# Mutating a minibinder against ribosome-binding factor A

The target is ribosome-binding factor A from Chitinophagia: MEENKRQKQVGQLIAEEMSDIFQKEGINIIEGGMVSISKVMVTPDLLEARVYLSFFKIKNATDLLHKITDRTGEWRKALGSRVKNQLRRIPNLTFYEDDTLDHVEKMNDIFKKIEEERISREALKENTGE

The starting minibinder is: SFVEKMLKKARKQRKKAIEFLKSGNTDESEALRILWKALNAFHQVKNNGDEEELEEAIELFKDVLEALFGN

Here is the predicted structure of the unmutated complex.
């Protein structure tokens, strides 16, 4: 069994709550792009949570990851406030760039396809007509 | 369940994306917010859902992208 039932439950809870925290702090839509939580992996002892982040249209994802990591204490405190009644211990948080580039590449491919369609539609748009 | 909750959120964002398109809305910030919420839901279904749930999430996400940025 890959993860036990409790690890999955805690990971799901943290992913949902951290997404809300990022949204309320306004870092979900930042620098003309967005940051999302791809997955959260919790250790078997439930004391550590690895938070994987997807970056979209972020010029320097490494720099932004560093800025997010510098605020880890703040994120853990906010998480604790939200889940104190559900978890006996608040796991330590470590943030990683999502190394599943397939997700990012699929998003980029879709975005490029949509942008190409927009450009084609714009080229066909009548400046003097309807 | 958690996956059902995420699918419900994804369906809500699809509805919002369609409304965004129909109203002729051009606010890029609002479009990105809709997309962000749809992407979050998609991630969770991808990681935690079964094959049918993932298939629905993919179709919902495609609908969001088309409504916000497509034809």

All structures and outcomes here are computed rather than measured, with each effect judged by how a structure prediction rates the interface.

## 1. Arg33Met/Gly70Ser

Binder Arg33, in helix 2, only grazes target Ile29, while Gly70, in the binder's tail, hydrogen-bonds through its backbone to target Arg121. How does Arg33Met/Gly70Ser compare with the start?

The candidate ranks far better and becomes the working design. Met33 rests against target Gln23 and Ile29, and binder Leu32 gains contact with target Met34, while Ser70 hardly reaches Arg121. Methionine probably suits this partly hydrophobic patch better than a charged arginine, although neither mutation can be credited alone.

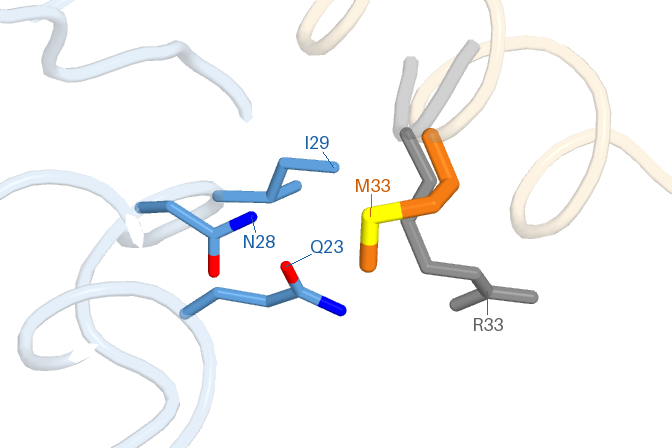
Arg33Met near target Gln23, Asn28 and Ile29, with the old side chain gray, the new one orange and target residues blue. These views use one predicted model apiece and draw its polar contacts as dashes; the text counts only contacts that most of the models share.

## 2. Trp36Leu

In binder helix 2, Trp36 lies against target Ser19, Gln23, Asn28 and Met34 and hydrogen-bonds to the backbone of target Val35. What does Trp36Leu do?

Predicted binding is much weaker, so Trp36 stays. The candidate cannot be placed reliably on the target, leaving no new contacts to read. Leucine is hydrophobic too, but it lacks the broad indole ring and its NH donor, either of which may matter here.

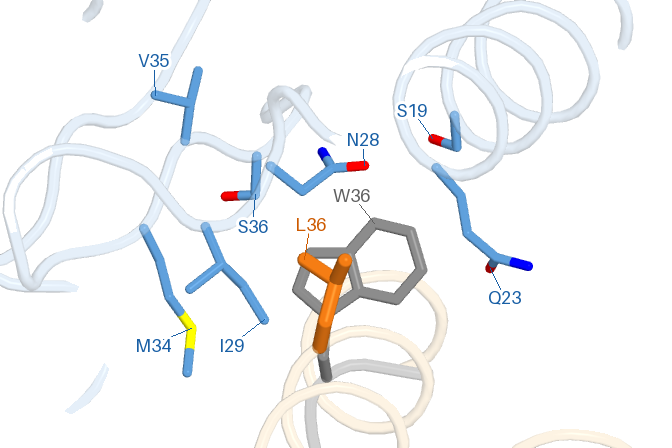
Trp36Leu with target residues including Ser19, Gln23, Met34 and Val35.

## 3. Trp36Ser/His43Phe

Binder Trp36 occupies the site by target Met34 and Val35. Two turns along helix 2, His43 hydrogen-bonds to target Ser36 and touches target Ser38. How does Trp36Ser/His43Phe fare?

It ranks lower and is set aside. Binder Ser36 hydrogen-bonds to target Asn28 and touches Ile29, while Phe43 meets target Ser36, Ser38, Ser54, Phe56 and His103. Binder Lys37, Leu39 and Asn40 gain contacts, but Leu32 loses target Met34 and Met33 loses target Gln23. Given candidate 2, removing the indole is the likelier cost, though this pair does not separate the effects.

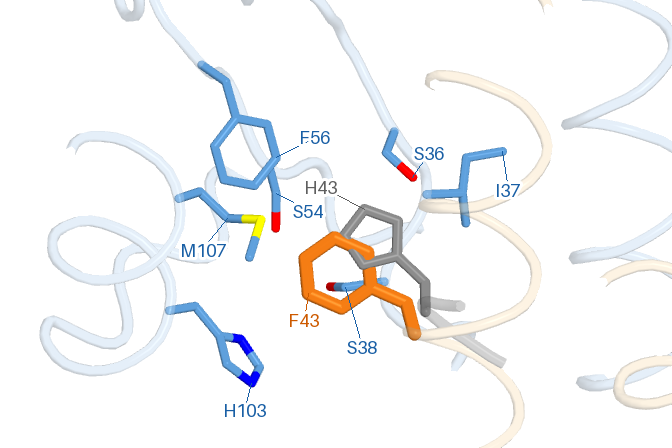
His43Phe with target residues including Ser36, Ser38, Ser54, Phe56 and His103.

## 4. Phe2Val

Phe2, at the beginning of binder helix 1, leans on target Gln12. What follows from Phe2Val?

Computed binding goes down, and the working design keeps Phe2. Valine finds no lasting contact with the target. The salt bridges from binder Lys5 and Lys9 to target Glu16 also disappear, as does the hydrogen bond from binder Asn48 to Gln12. The aromatic ring may steady this whole edge of the interface in a way that a short, branched side chain cannot.

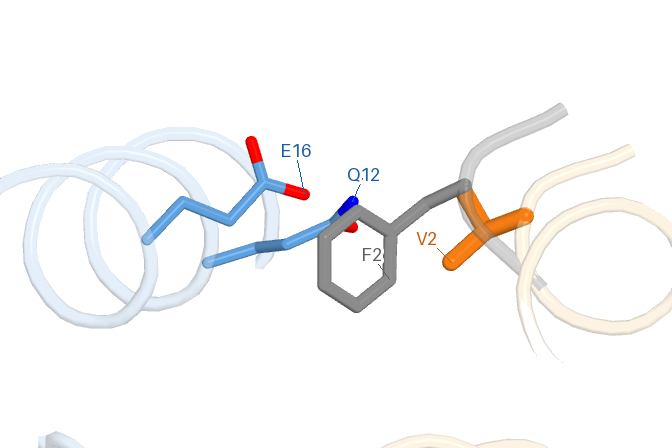
Phe2Val with target Gln12 and Glu16.

## 5. Lys5Tyr

Binder Lys5, in helix 1, lies along target Glu16 and forms a salt bridge with it. Where does Lys5Tyr rank?

It ranks about level with the working design and is not adopted. Tyrosine still lies against Glu16 but cannot pair with its charge. This salt bridge therefore seems dispensable, perhaps because the ring supplies comparable contact and binder Lys9 still offers a positive partner.

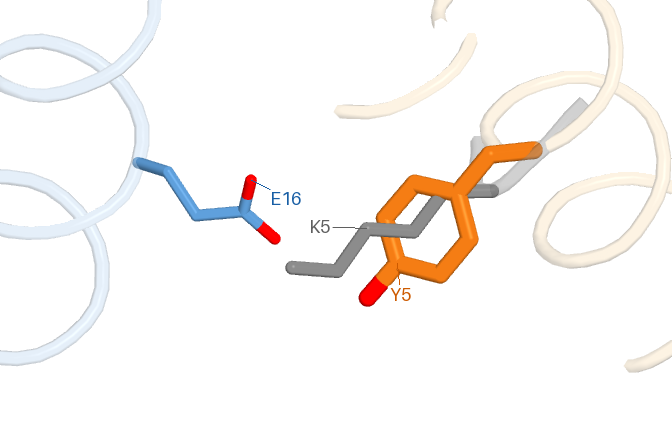
Lys5Tyr beside target Glu16.

## 6. Ser70Tyr

In the binder's tail, Ser70 makes only glancing contact with target Arg121. What is the effect of Ser70Tyr?

Predicted binding is essentially unchanged, so Ser70 remains. Tyr70 hydrogen-bonds to the backbones of target Lys113 and Ile114, rests on Ile114 and Glu117, and bonds through its own backbone to Arg121. These added contacts do not explain the flat result, although the cost of ordering a flexible tail could offset them.

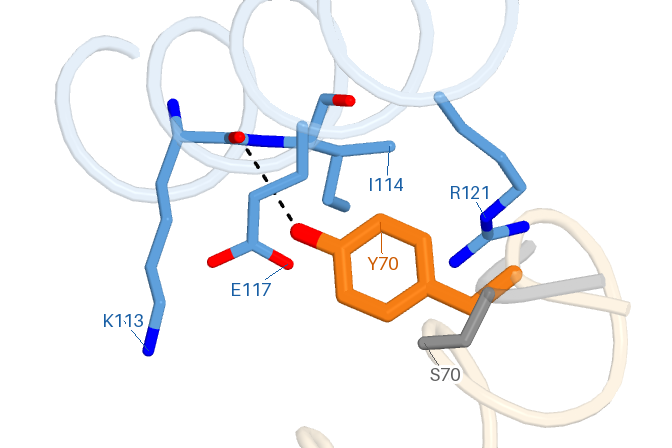
Ser70Tyr with target Lys113, Ile114, Glu117 and Arg121.

## 7. Leu65Trp

Leu65, in binder helix 3, sits against Ile110 and Ile114 on a target helix. How does Leu65Trp compare?

The ranking hardly moves, and Leu65 is retained. The tryptophan contacts target Phe56 instead, and the binder shifts on the target. The larger ring appears to trade one hydrophobic contact for another with no net benefit.

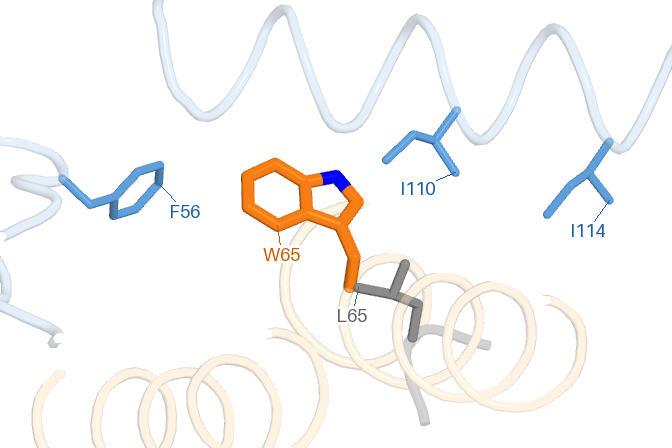
Leu65Trp with target Phe56, Ile110 and Ile114.

## 8. Trp36Ser

Binder Trp36 spans target Ser19, Gln23, Asn28 and Met34, with a hydrogen bond to the Val35 backbone. What happens when Trp36Ser is made alone?

This candidate ranks far worse and is dropped. As with leucine, no dependable bound arrangement emerges. Serine is probably too small to fill the site or reach the same backbone partner. The milder decline of candidate 3 suggests that Phe43 partly compensates there.

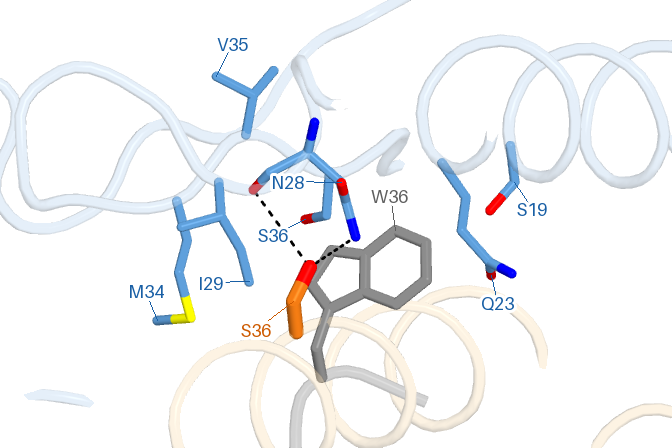
Trp36Ser with target residues including Gln23, Asn28, Met34 and Val35.

## 9. Asn71Arg

The binder's C-terminal residue, Asn71, just brushes target Arg121. What does Asn71Arg change?

Computed binding stays about the same, and the mutation is not carried forward. Arg71 only skims target Arg118 and Arg121. Elsewhere, binder Lys62 picks up target Ile110, while binder Asn48 fits less closely against target Gln12. The chain end seems too loosely engaged for the added charge to matter much.

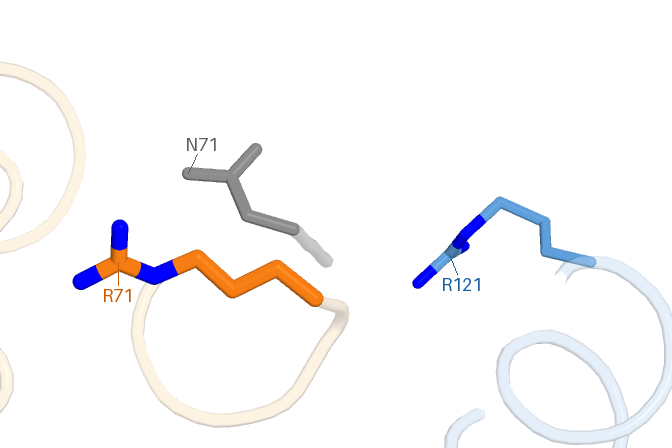
Asn71Arg near target Arg121.

## 10. Lys9Arg/Leu32His

Binder Lys9, in helix 1, forms a salt bridge with target Glu16, and binder Leu32, in helix 2, nestles against target Ile29 and Met34. Where does Lys9Arg/Leu32His land?

It ranks worse, leaving the working design as it is. Arg9 preserves the salt bridge, while His32 touches Ile29 but no longer Met34. Placing a more polar ring on a hydrophobic patch is the more plausible cause, but neither mutation is tested separately.

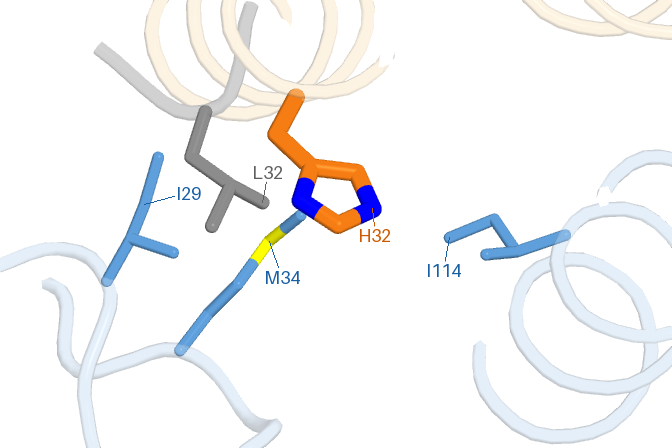
Leu32His with target Ile29, Met34 and Ile114.

## 11. Lys62His

Lys62, in binder helix 3, holds its positive charge near that of target Lys113. How does the prediction respond to Lys62His?

There is no appreciable change in rank, so Lys62 stays. His62 makes no persistent target contact. A mostly neutral histidine should ease any repulsion, so the result suggests little existed, perhaps because flexible lysines can turn away into solvent.

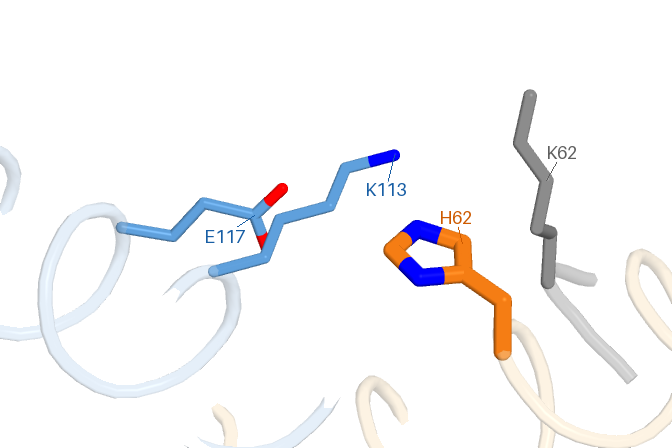
Lys62His with target Lys113 and Glu117.

## 12. His43Phe

Binder His43 faces a target strand, hydrogen-bonding to its Ser36 and touching its Ser38. What does His43Phe do on its own?

Predicted binding is stronger, and this candidate becomes the working design. Phe43 covers target Ser36, Ser38 and Ser54, and binder Asn40 now hydrogen-bonds to target Ser36, although binder Leu32 loses contact with target Met34. The small serines probably leave a flat surface that suits a phenyl ring, with Asn40 taking over the polar role. This also points to Trp36Ser as the liability in candidate 3, where it masks a helpful mutation.

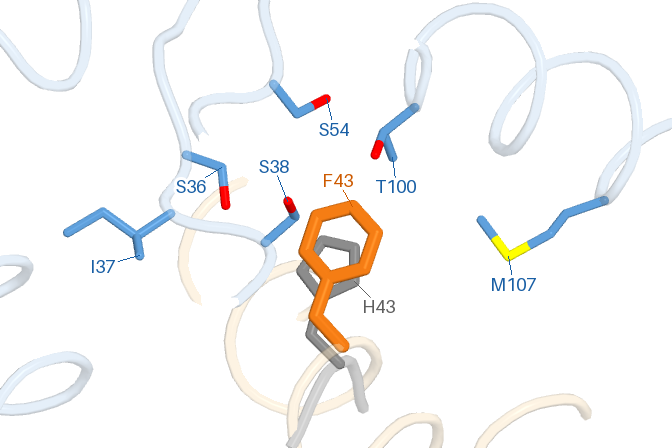
His43Phe with target residues including Ser36, Ile37, Ser38 and Ser54.

## 13. Asn48Asp

At the end of binder helix 2, Asn48 rests against target Gln12 and hydrogen-bonds to it. How does Asn48Asp fare?

Computed binding goes up, and Asp48 joins the working design. The hydrogen bond to Gln12 persists, while binder Phe61 loses contact with target Met107, so the contacts alone do not explain the gain. A carboxylate may accept that hydrogen bond more readily, or suit the positive charge of nearby target Lys8, though no salt bridge is seen.

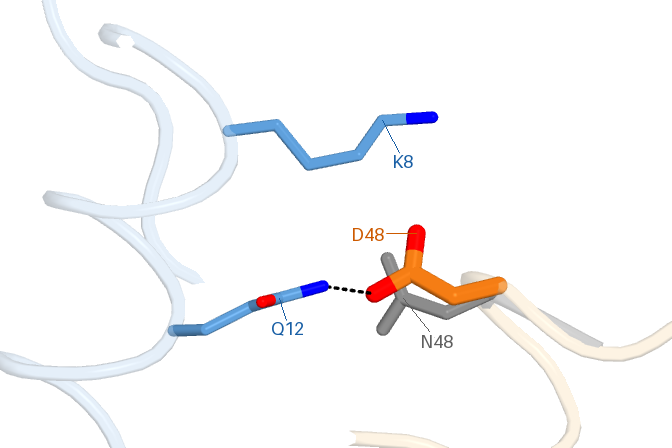
Asn48Asp with target Lys8 and Gln12, the earlier binder superimposed on the new pose.

## 14. Asp48Ser

Binder Asp48 accepts a hydrogen bond from target Gln12. What comes of Asp48Ser?

The candidate ranks much lower, so Asp48 is kept. Ser48 has no consistent partner on the target, and a new contact between binder Lys46 and target His103 does not make up the difference. Asparagine and aspartate both reach Gln12, whereas serine is probably too short and also gives up the negative charge.

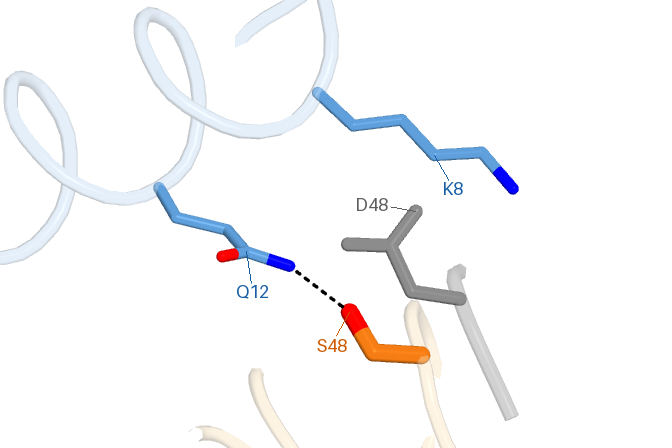
Asp48Ser with target Lys8 and Gln12.

## 15. Lys9Tyr/Trp36Thr

Binder Lys9 pairs with target Glu16, and binder Trp36 still sits among target Ser19, Gln23, Asn28 and Met34, bonded to the Val35 backbone. How does Lys9Tyr/Trp36Thr compare?

Computed binding falls sharply, and neither mutation is kept. The prediction gives no trustworthy placement from which to read contacts. Losing the indole could be enough, judging by leucine and serine at this position, but removing the charge of Lys9 may contribute.

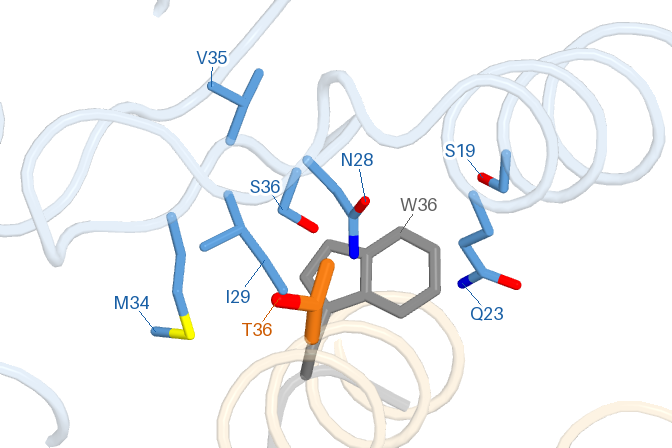
Trp36Thr with target residues including Ser19, Asn28, Met34 and Val35.

## 16. Trp36Tyr/Asn47Arg

From binder helix 2, Trp36 and Asn47 hydrogen-bond to the target backbone at Val35 and Ser38, respectively. What is the result of Trp36Tyr/Asn47Arg?

Predicted binding is far weaker, and the working design stands. Tyr36 touches target Gln23, Asn28, Met34 and Ser36, but its hydrogen bond goes to the Ser19 backbone. Arg47 forms a salt bridge with target Glu3 and bonds to the backbone of target Val40. The binder shifts, its Phe61 moving from target Ile110 to Met107 and its Leu65 meeting target Phe111. The original backbone bonds may hold helix 2 in a favorable register, though the two mutations' shares of the loss are unknown.

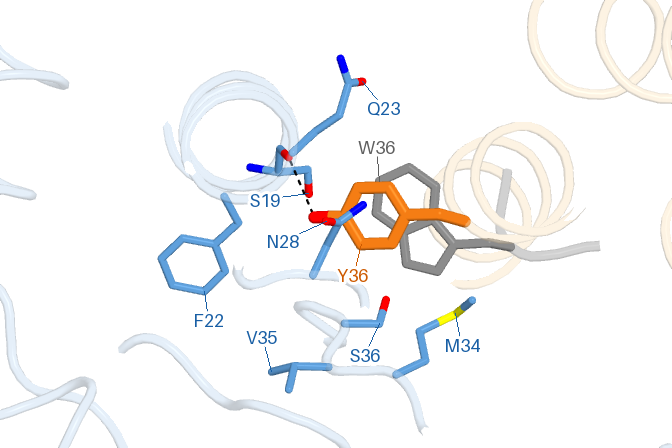
Trp36Tyr with target residues including Ser19, Gln23, Met34 and Val35.

## What this target wants from a binder

The best design overall is candidate 13, which carries Arg33Met/His43Phe/Asn48Asp/Gly70Ser, ranks far better than the start and has a confidently predicted interface.

Its sequence is: SFVEKMLKKARKQRKKAIEFLKSGNTDESEALMILWKALNAFFQVKNDGDEEELEEAIELFKDVLEALFSN

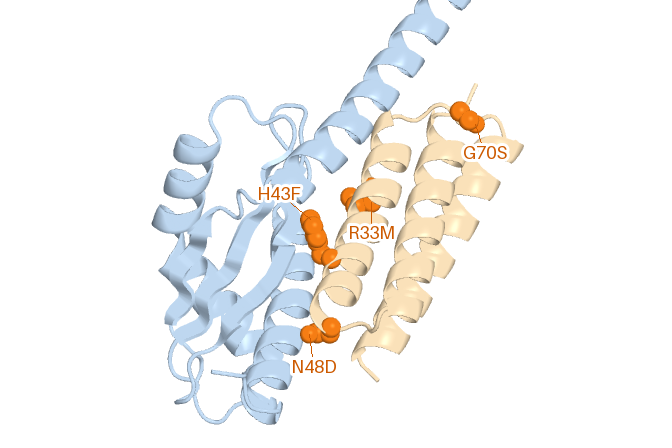
The whole final complex, with the target pale blue, the binder pale orange and side chains that differ from the start as orange spheres.

The predictions favor an interface carried by binder helix 2. Position 36 calls for tryptophan, which combines a broad ring with a hydrogen bond to the target's Val35 backbone. Position 43 does better with phenylalanine than histidine over the target's strand serines. At position 48, facing target Gln12, aspartate ranks above asparagine and far above serine. Hydrophobic Leu32 and Met33 near target Ile29, and Asn47 at the target's Ser38 backbone, also appear favorable, though the evidence comes only from paired mutations.

On the flanks, the predictions prefer phenylalanine to valine at binder position 2, against target Gln12. Binder Lys5 and Lys9 pair with target Glu16, although position 5 tolerates tyrosine. In helix 3, binder Phe61, Leu65 and Phe69 cover the patch around target Ile110 and Ile114, while the single mutations at binder positions 62, 65, 70 and 71 make little difference.

The changes to avoid, by these predictions, are replacing Trp36, shrinking Phe2 or Asp48, and possibly making position 32 polar or putting a long, charged side chain at position 47.